Interviewer: The starting design is a 72-residue minibinder against a bacterial flavodoxin-like fold domain-containing protein.

Target: MPKTLIILAHPDLSQSVVNKQWAAALKQHADRFTVHELYAAYPQGKIDVAAEQKLIEAHGALVWQFPVYWFNCPPLLKQWFDDVLTHGWAYGSKGKALTGRKIALAVSLGAPAEDYRADGAVGCSVADVLRPFELTAKYCGADYRPPFAFHTIDSNAGYSEAARKAVEQSAADYLARLEALQQA

Starting binder: MSIEEYLKSLEDKEQREKFLKQYEEYKELVKENDRKGGTVEDLREIQRKFREKVEKEFGINVLFFYIQNRNI

Predicted complex (target, then binder):
Amino acid sequence: MPKTLIILAHPDLSQSVVNKQWAAALKQHADRFTVHELYAAYPQGKIDVAAEQKLIEAHGALVWQFPVYWFNCPPLLKQWFDDVLTHGWAYGSKGKALTGRKIALAVSLGAPAEDYRADGAVGCSVADVLRPFELTAKYCGADYRPPFAFHTIDSNAGYSEAARKAVEQSAADYLARLEALQQA
Amino acid sequence: MSIEEYLKSLEDKEQREKFLKQYEEYKELVKENDRKGGTVEDLREIQRKFREKVEKEFGINVLFFYIQNRNI
């Protein structure tokens, strides 16, 4: 079974409590997961398109992992979509690289789940916020799978002991989800 | 925006002192929750009450506290 590729887009992973812990958990299973840290690979923002495409072609399932900032992904991941998903590779009559490929999102969110409701502070669901990525994957012919979403707590005040335990559990849940993704 | 960044942004000394008091009370409740072995759900309730007090007292929508923190 080919390894799963995680494209991790966090602008400063060293400052992350959540995404850093998720990455660490996946890296303990390098026989099954490749964690590709997009900001570390391209500190000047110059994406090597051919290298990214070759990396995807060497893997099975694809995961886009990022913190949700301003209801969207970090800018380098947006650039990755614009640059890497080329006609004749990702879409178009000869663009089959993503056809049938399992694709899922893994996102961390600062606001609690109750905010992501029609009557909540955000005013829409997480699924609504993630729709552009779903549409991107589906347009390229991928098998879009349900996202993994974690609503952290204390991100605005510093993580308490209870909050850190929740992050630890989320890393275990994430690992289990990606293992299930491989088997599906 | 972190709560501390918001606190520093308040130019009015009286508003800043009022907010600091609410924030210090919140931090103390969080520390007590940890000492008691409280759950994440207990912590979420403490956070919810803090949000309600700040929204009422300062007339603000606190969503900005949550949408861009670098530690997520």

How does it sit?

Designer: The binder's third helix lies against the target's Pro112 and Ile153, with arginines reaching the target's Glu114 and Asp115. Its tail runs past the target's Trp70 and ends among Ser108, Leu109 and Thr152. Every structure and binding effect here is computed, not measured.

Interviewer: Is the first swap, Ile72Val, favourable or unfavourable?

Designer: Favourable, by prediction, so it carries forward. The binder's last residue still packs against the target's Ser108, Leu109 and Thr152, but gives up Pro67, Tyr69 and Gly110. The smaller hydrophobic side chain may sit more comfortably in this pocket.

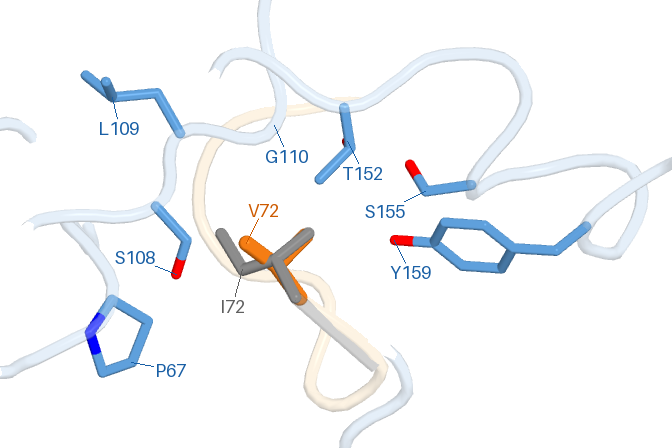
Ile72Val near the target's Ser108, Leu109 and Thr152, with the old side chain gray, the new one orange and target residues blue. Throughout, dashed lines are the polar contacts of just the one model drawn; the discussion ignores those that don't recur across predictions.

Interviewer: Should I worry that Tyr66Phe hurts binding?

Designer: Yes, binding is predicted to worsen, so tyrosine stays. Phenylalanine keeps the target's Ala111 and adds Gly110 and Asn156, while the binder's Arg51 leaves the target's Pro112. Those contacts don't clearly explain the cost of removing the hydroxyl.

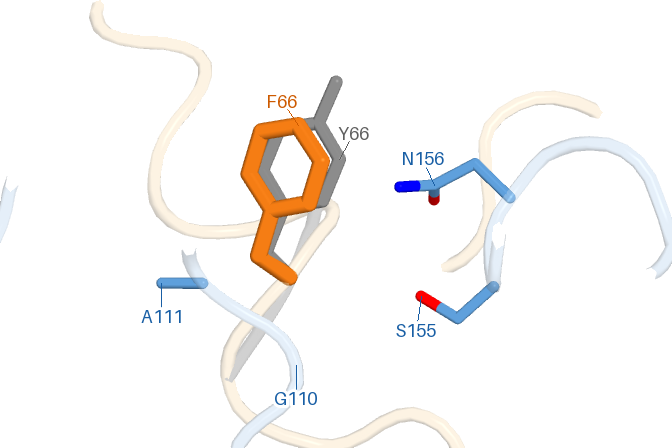
Tyr66Phe beside the target's Gly110, Ala111 and Asn156.

Interviewer: Should Leu43Gln with Arg51Tyr bind worse than the best design so far?

Designer: Yes, far worse in the model. In the third helix, Gln43 gains a hydrogen bond to the target's Ser160 but loses Ala163. Tyr51 still touches the target's Pro112 but cannot form arginine's salt bridge with Asp115. Either loss could be responsible.

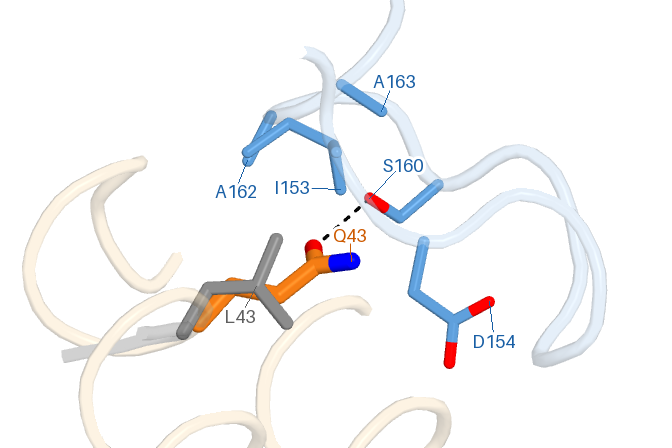
Leu43Gln among the target's Ile153, Ser160 and Ala163.

Interviewer: Do Ile67Leu and Arg70Pro make a weaker or stronger partner?

Designer: Stronger, the prediction says, and both are kept. Like isoleucine, Leu67 bonds to the backbone of the target's Trp70 and packs against Trp70 and Phe71. Pro70 retains the backbone bond to the target's His10 and adds contact with Gln15. Proline may steady the tail, though neither swap is isolated.

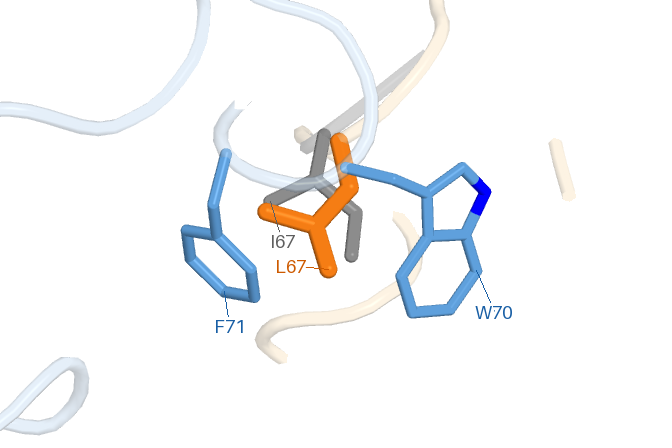
Ile67Leu against the target's Trp70 and Phe71.

Interviewer: Would Arg51Ala with Leu67Ile improve on the best design so far?

Designer: No, a large predicted setback. Position 67 keeps the same partners, while Ala51 loses the salt bridge to the target's Asp115 and touches nothing steadily. I suspect the missing charge, since the other step replacing Arg51 also fares badly.

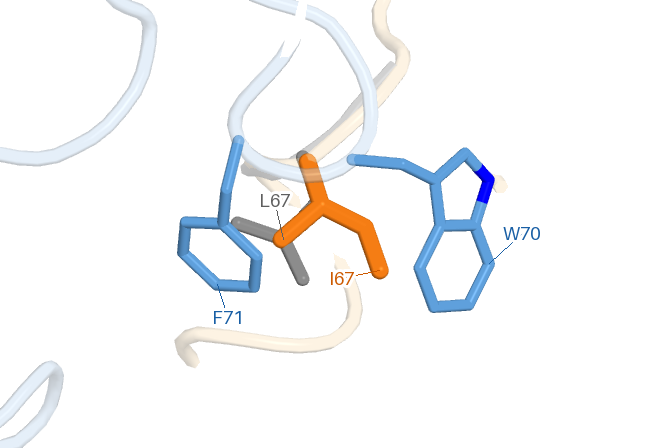
Leu67Ile against the target's Trp70 and Phe71.

Interviewer: Claim: Tyr23Phe with Asn71Asp makes a better binder. Agree or disagree?

Designer: Agree, it is predicted to bind better, and both carry forward. Phe23, in the second helix, loses a hydrogen bond to the target's Asn156 backbone. Asp71 bonds to the target's Ser155 and Tyr159, and its backbone now engages Val18 as well as Val17. A short, charged acceptor plausibly suits those hydroxyls, though the pair shares the credit.

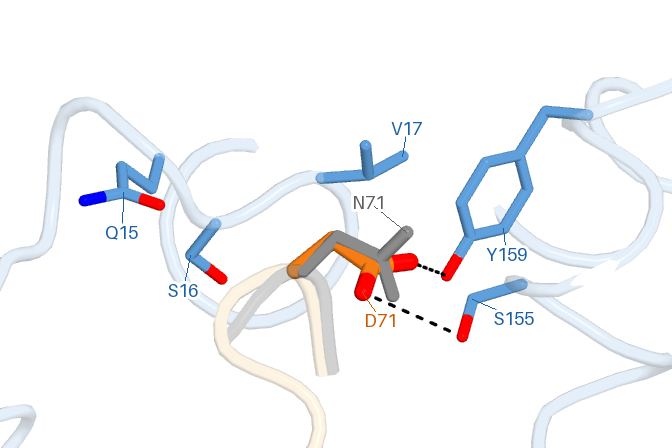
Asn71Asp near the target's Val17, Ser155 and Tyr159.

Interviewer: Is Leu10Pro with Asn61Ser favourable or unfavourable?

Designer: Strongly unfavourable, as computed. Neither loop position holds a steady target contact, before or after. Elsewhere, the binder's Arg44 leaves the target's Pro112, and its Phe65 loses a backbone bond to the target's Asn156. The effect seems indirect.

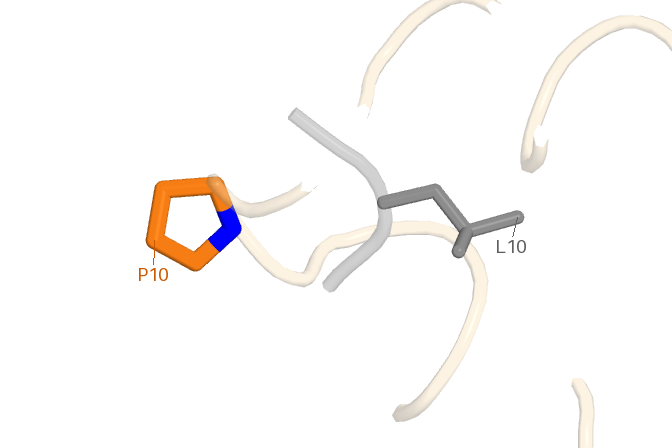
Leu10Pro, with the old binder laid onto the new pose and no target residue close enough to draw.

Interviewer: Should I worry about Leu10Pro with Lys18Glu?

Designer: Yes, predicted binding is much worse. Both positions stay off the interface, though the binder's Asp71 loses its hydrogen bond to the target's Tyr159. Proline is common to this step and the previous one, so it may distort the binder's first loop, but it never appears alone.

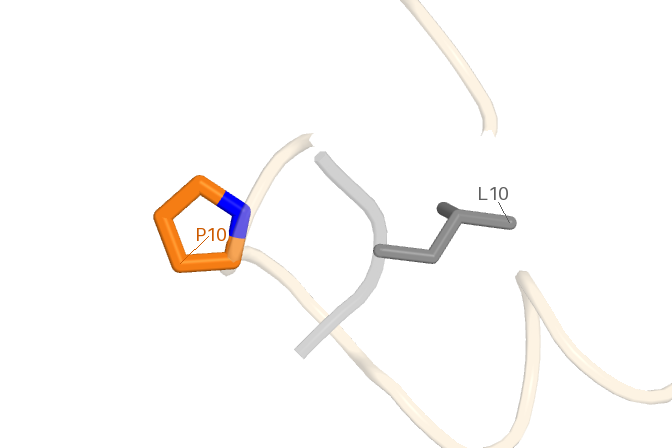
Leu10Pro, with the old binder overlaid on the new pose and no target residue near enough to show.

Interviewer: Should Asp34Glu with Gln47Met bind worse than the best design so far?

Designer: Yes, worse by prediction. The longer Glu34 remains near the target's like-charged Glu161 and loses a bond to the Ala162 backbone. Met47 keeps the target's Asp154 and adds Pro112, while the binder's Arg44 loses Pro112 and its bonds to the target's His151 and Thr152. Methionine may be displacing a useful neighbour.

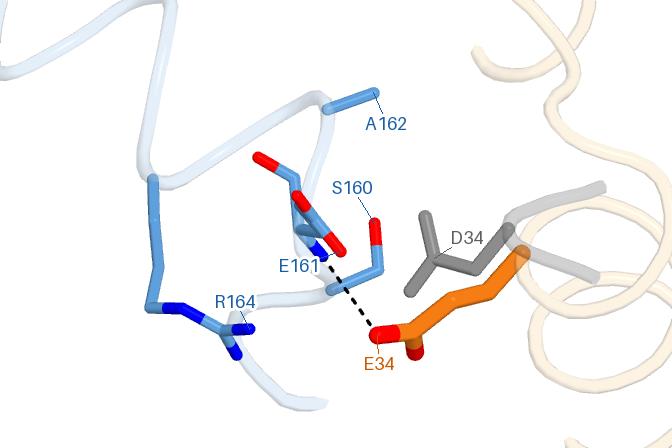
Asp34Glu beside the target's Ser160, Glu161 and Ala162.

Interviewer: Do Tyr26Arg and Arg48Lys make a weaker or stronger partner?

Designer: Much weaker, the model suggests. Tyr26 packs against the target's Asp154 and Ala157 and hydrogen bonds to Asp154, whereas arginine only grazes that surface. Lys48 loses the salt bridge to the target's Glu114, so positive charge alone seems insufficient there.

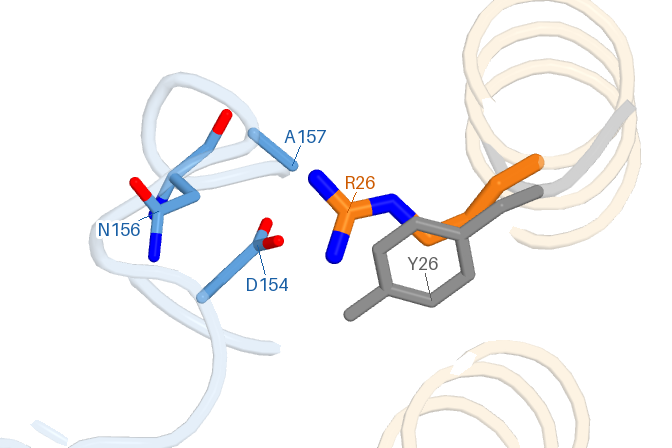
Tyr26Arg near the target's Asp154, Asn156 and Ala157.

Interviewer: Would the binder's Gln15Ile be an improvement?

Designer: No, it is predicted to be a lateral change, so glutamine stays. Neither side chain makes steady contact with the target from this spot in the second helix, which fits the indifference.

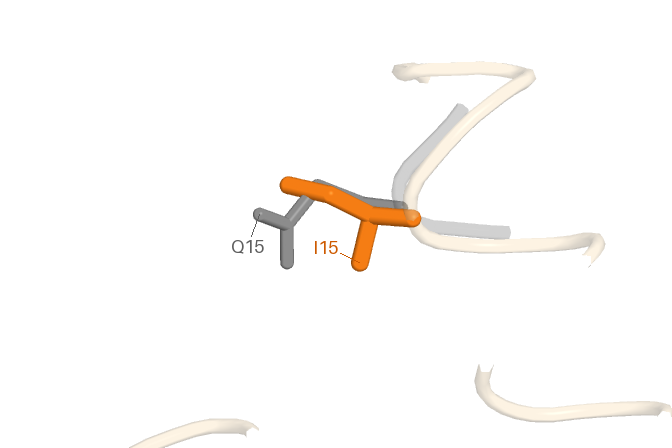
The binder's Gln15Ile, with no target residue close enough to draw.

Interviewer: Claim: Phe23Leu with Tyr26Phe binds better. Agree or disagree?

Designer: Disagree; it is expected to bind worse. Leu23 loses phenylalanine's faint contact with the target's Asn156. Phe26 keeps the target's Ala157 but, lacking a hydroxyl, cannot hydrogen bond to Asp154. That bond may matter, as arginine loses it too.

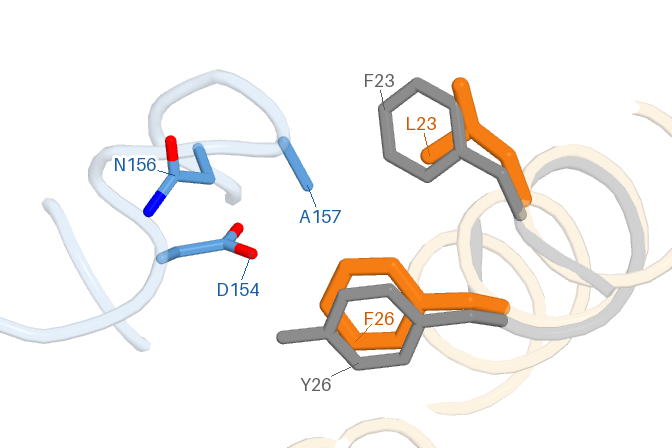
Tyr26Phe and Phe23Leu near the target's Asp154, Asn156 and Ala157.

Interviewer: Is Tyr66Gln favourable or unfavourable?

Designer: Very unfavourable, by prediction. Glutamine touches the target's Gly110 and Ala111 just as tyrosine does, but the binder's Ile3, Tyr26 and Arg44 each lose an interaction. Given the phenylalanine result, I infer that both ring and hydroxyl help the fourth helix sit well.

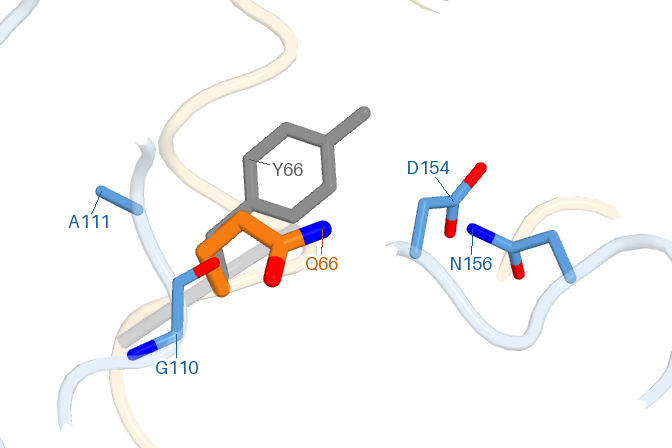
Tyr66Gln beside the target's Gly110 and Ala111.

Interviewer: Should I worry about Leu43Trp with Asp71Tyr?

Designer: Yes, modelled binding falls sharply. Trp43 keeps the target's Ile153 but trades Ala162 and Ala163 for Asp154. Tyr71 packs against the target's Ser155 and Tyr159 without aspartate's hydrogen bonds to them. Either ring may be too bulky.

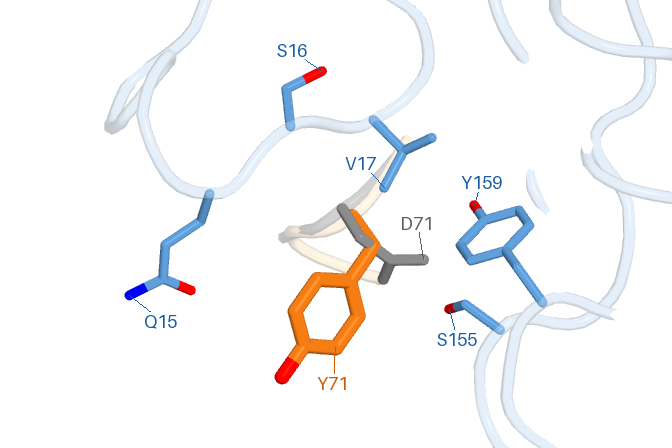
Asp71Tyr near the target's Val17, Ser155 and Tyr159.

Interviewer: Should Arg48Ile with Asp71Lys bind worse than the best design so far?

Designer: Yes, it is predicted to be worse. Ile48 cannot pair with the target's Glu114. Lys71 keeps the backbone bond to the target's Val17 but loses Val18, Ser155 and Tyr159, consistent with that site preferring a short acceptor.

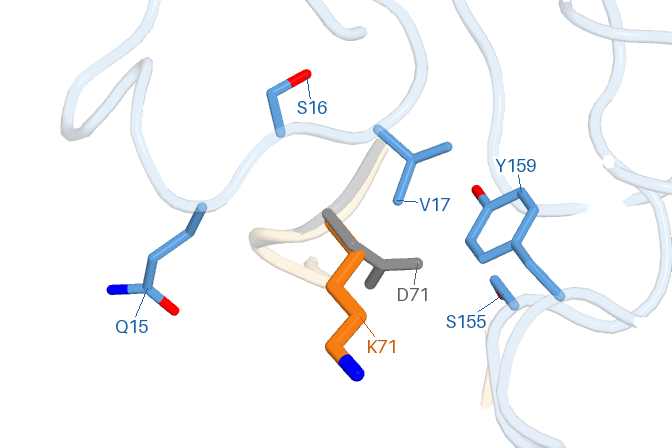
Asp71Lys near the target's Val17, Ser155 and Tyr159.

Interviewer: Which design comes out best overall?

Designer: The one carrying Tyr23Phe, Ile67Leu, Arg70Pro, Asn71Asp and Ile72Val. It is predicted to bind far better than the start, with a confidently modelled interface.

Final binder: MSIEEYLKSLEDKEQREKFLKQFEEYKELVKENDRKGGTVEDLREIQRKFREKVEKEFGINVLFFYLQNPDV

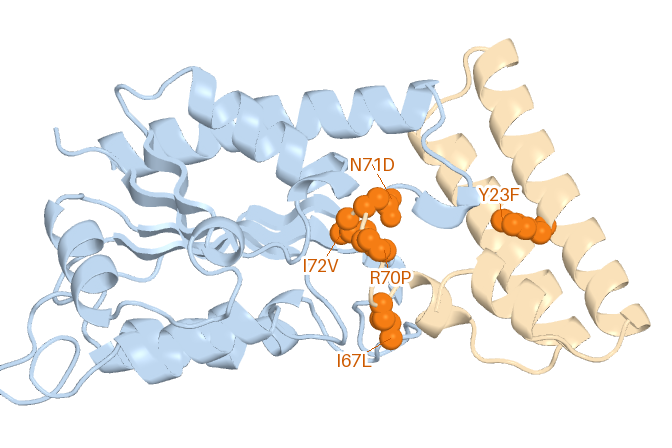
The final complex, with the target pale blue, the binder pale orange and side chains that differ from the start as orange spheres.

Interviewer: What does this target want from a binder?

Designer: The predictions favour a snug tail, anchored by backbone hydrogen bonds: leucine at 67 against the target's Trp70 and Phe71, proline at 70, aspartate at 71 for its Ser155 and Tyr159, and a small hydrophobe at 72. They favour arginines at 44, 48 and 51, facing the target's His151 backbone, Glu114 and Asp115 respectively, plus leucine at 43 and tyrosines at 26 and 66. They disfavour breaking the salt bridges, removing those tyrosine hydroxyls, bulk at 43 or 71, and proline at 10. Apart from positions 66 and 72, these preferences rest on paired swaps or contacts alone, so they are less certain.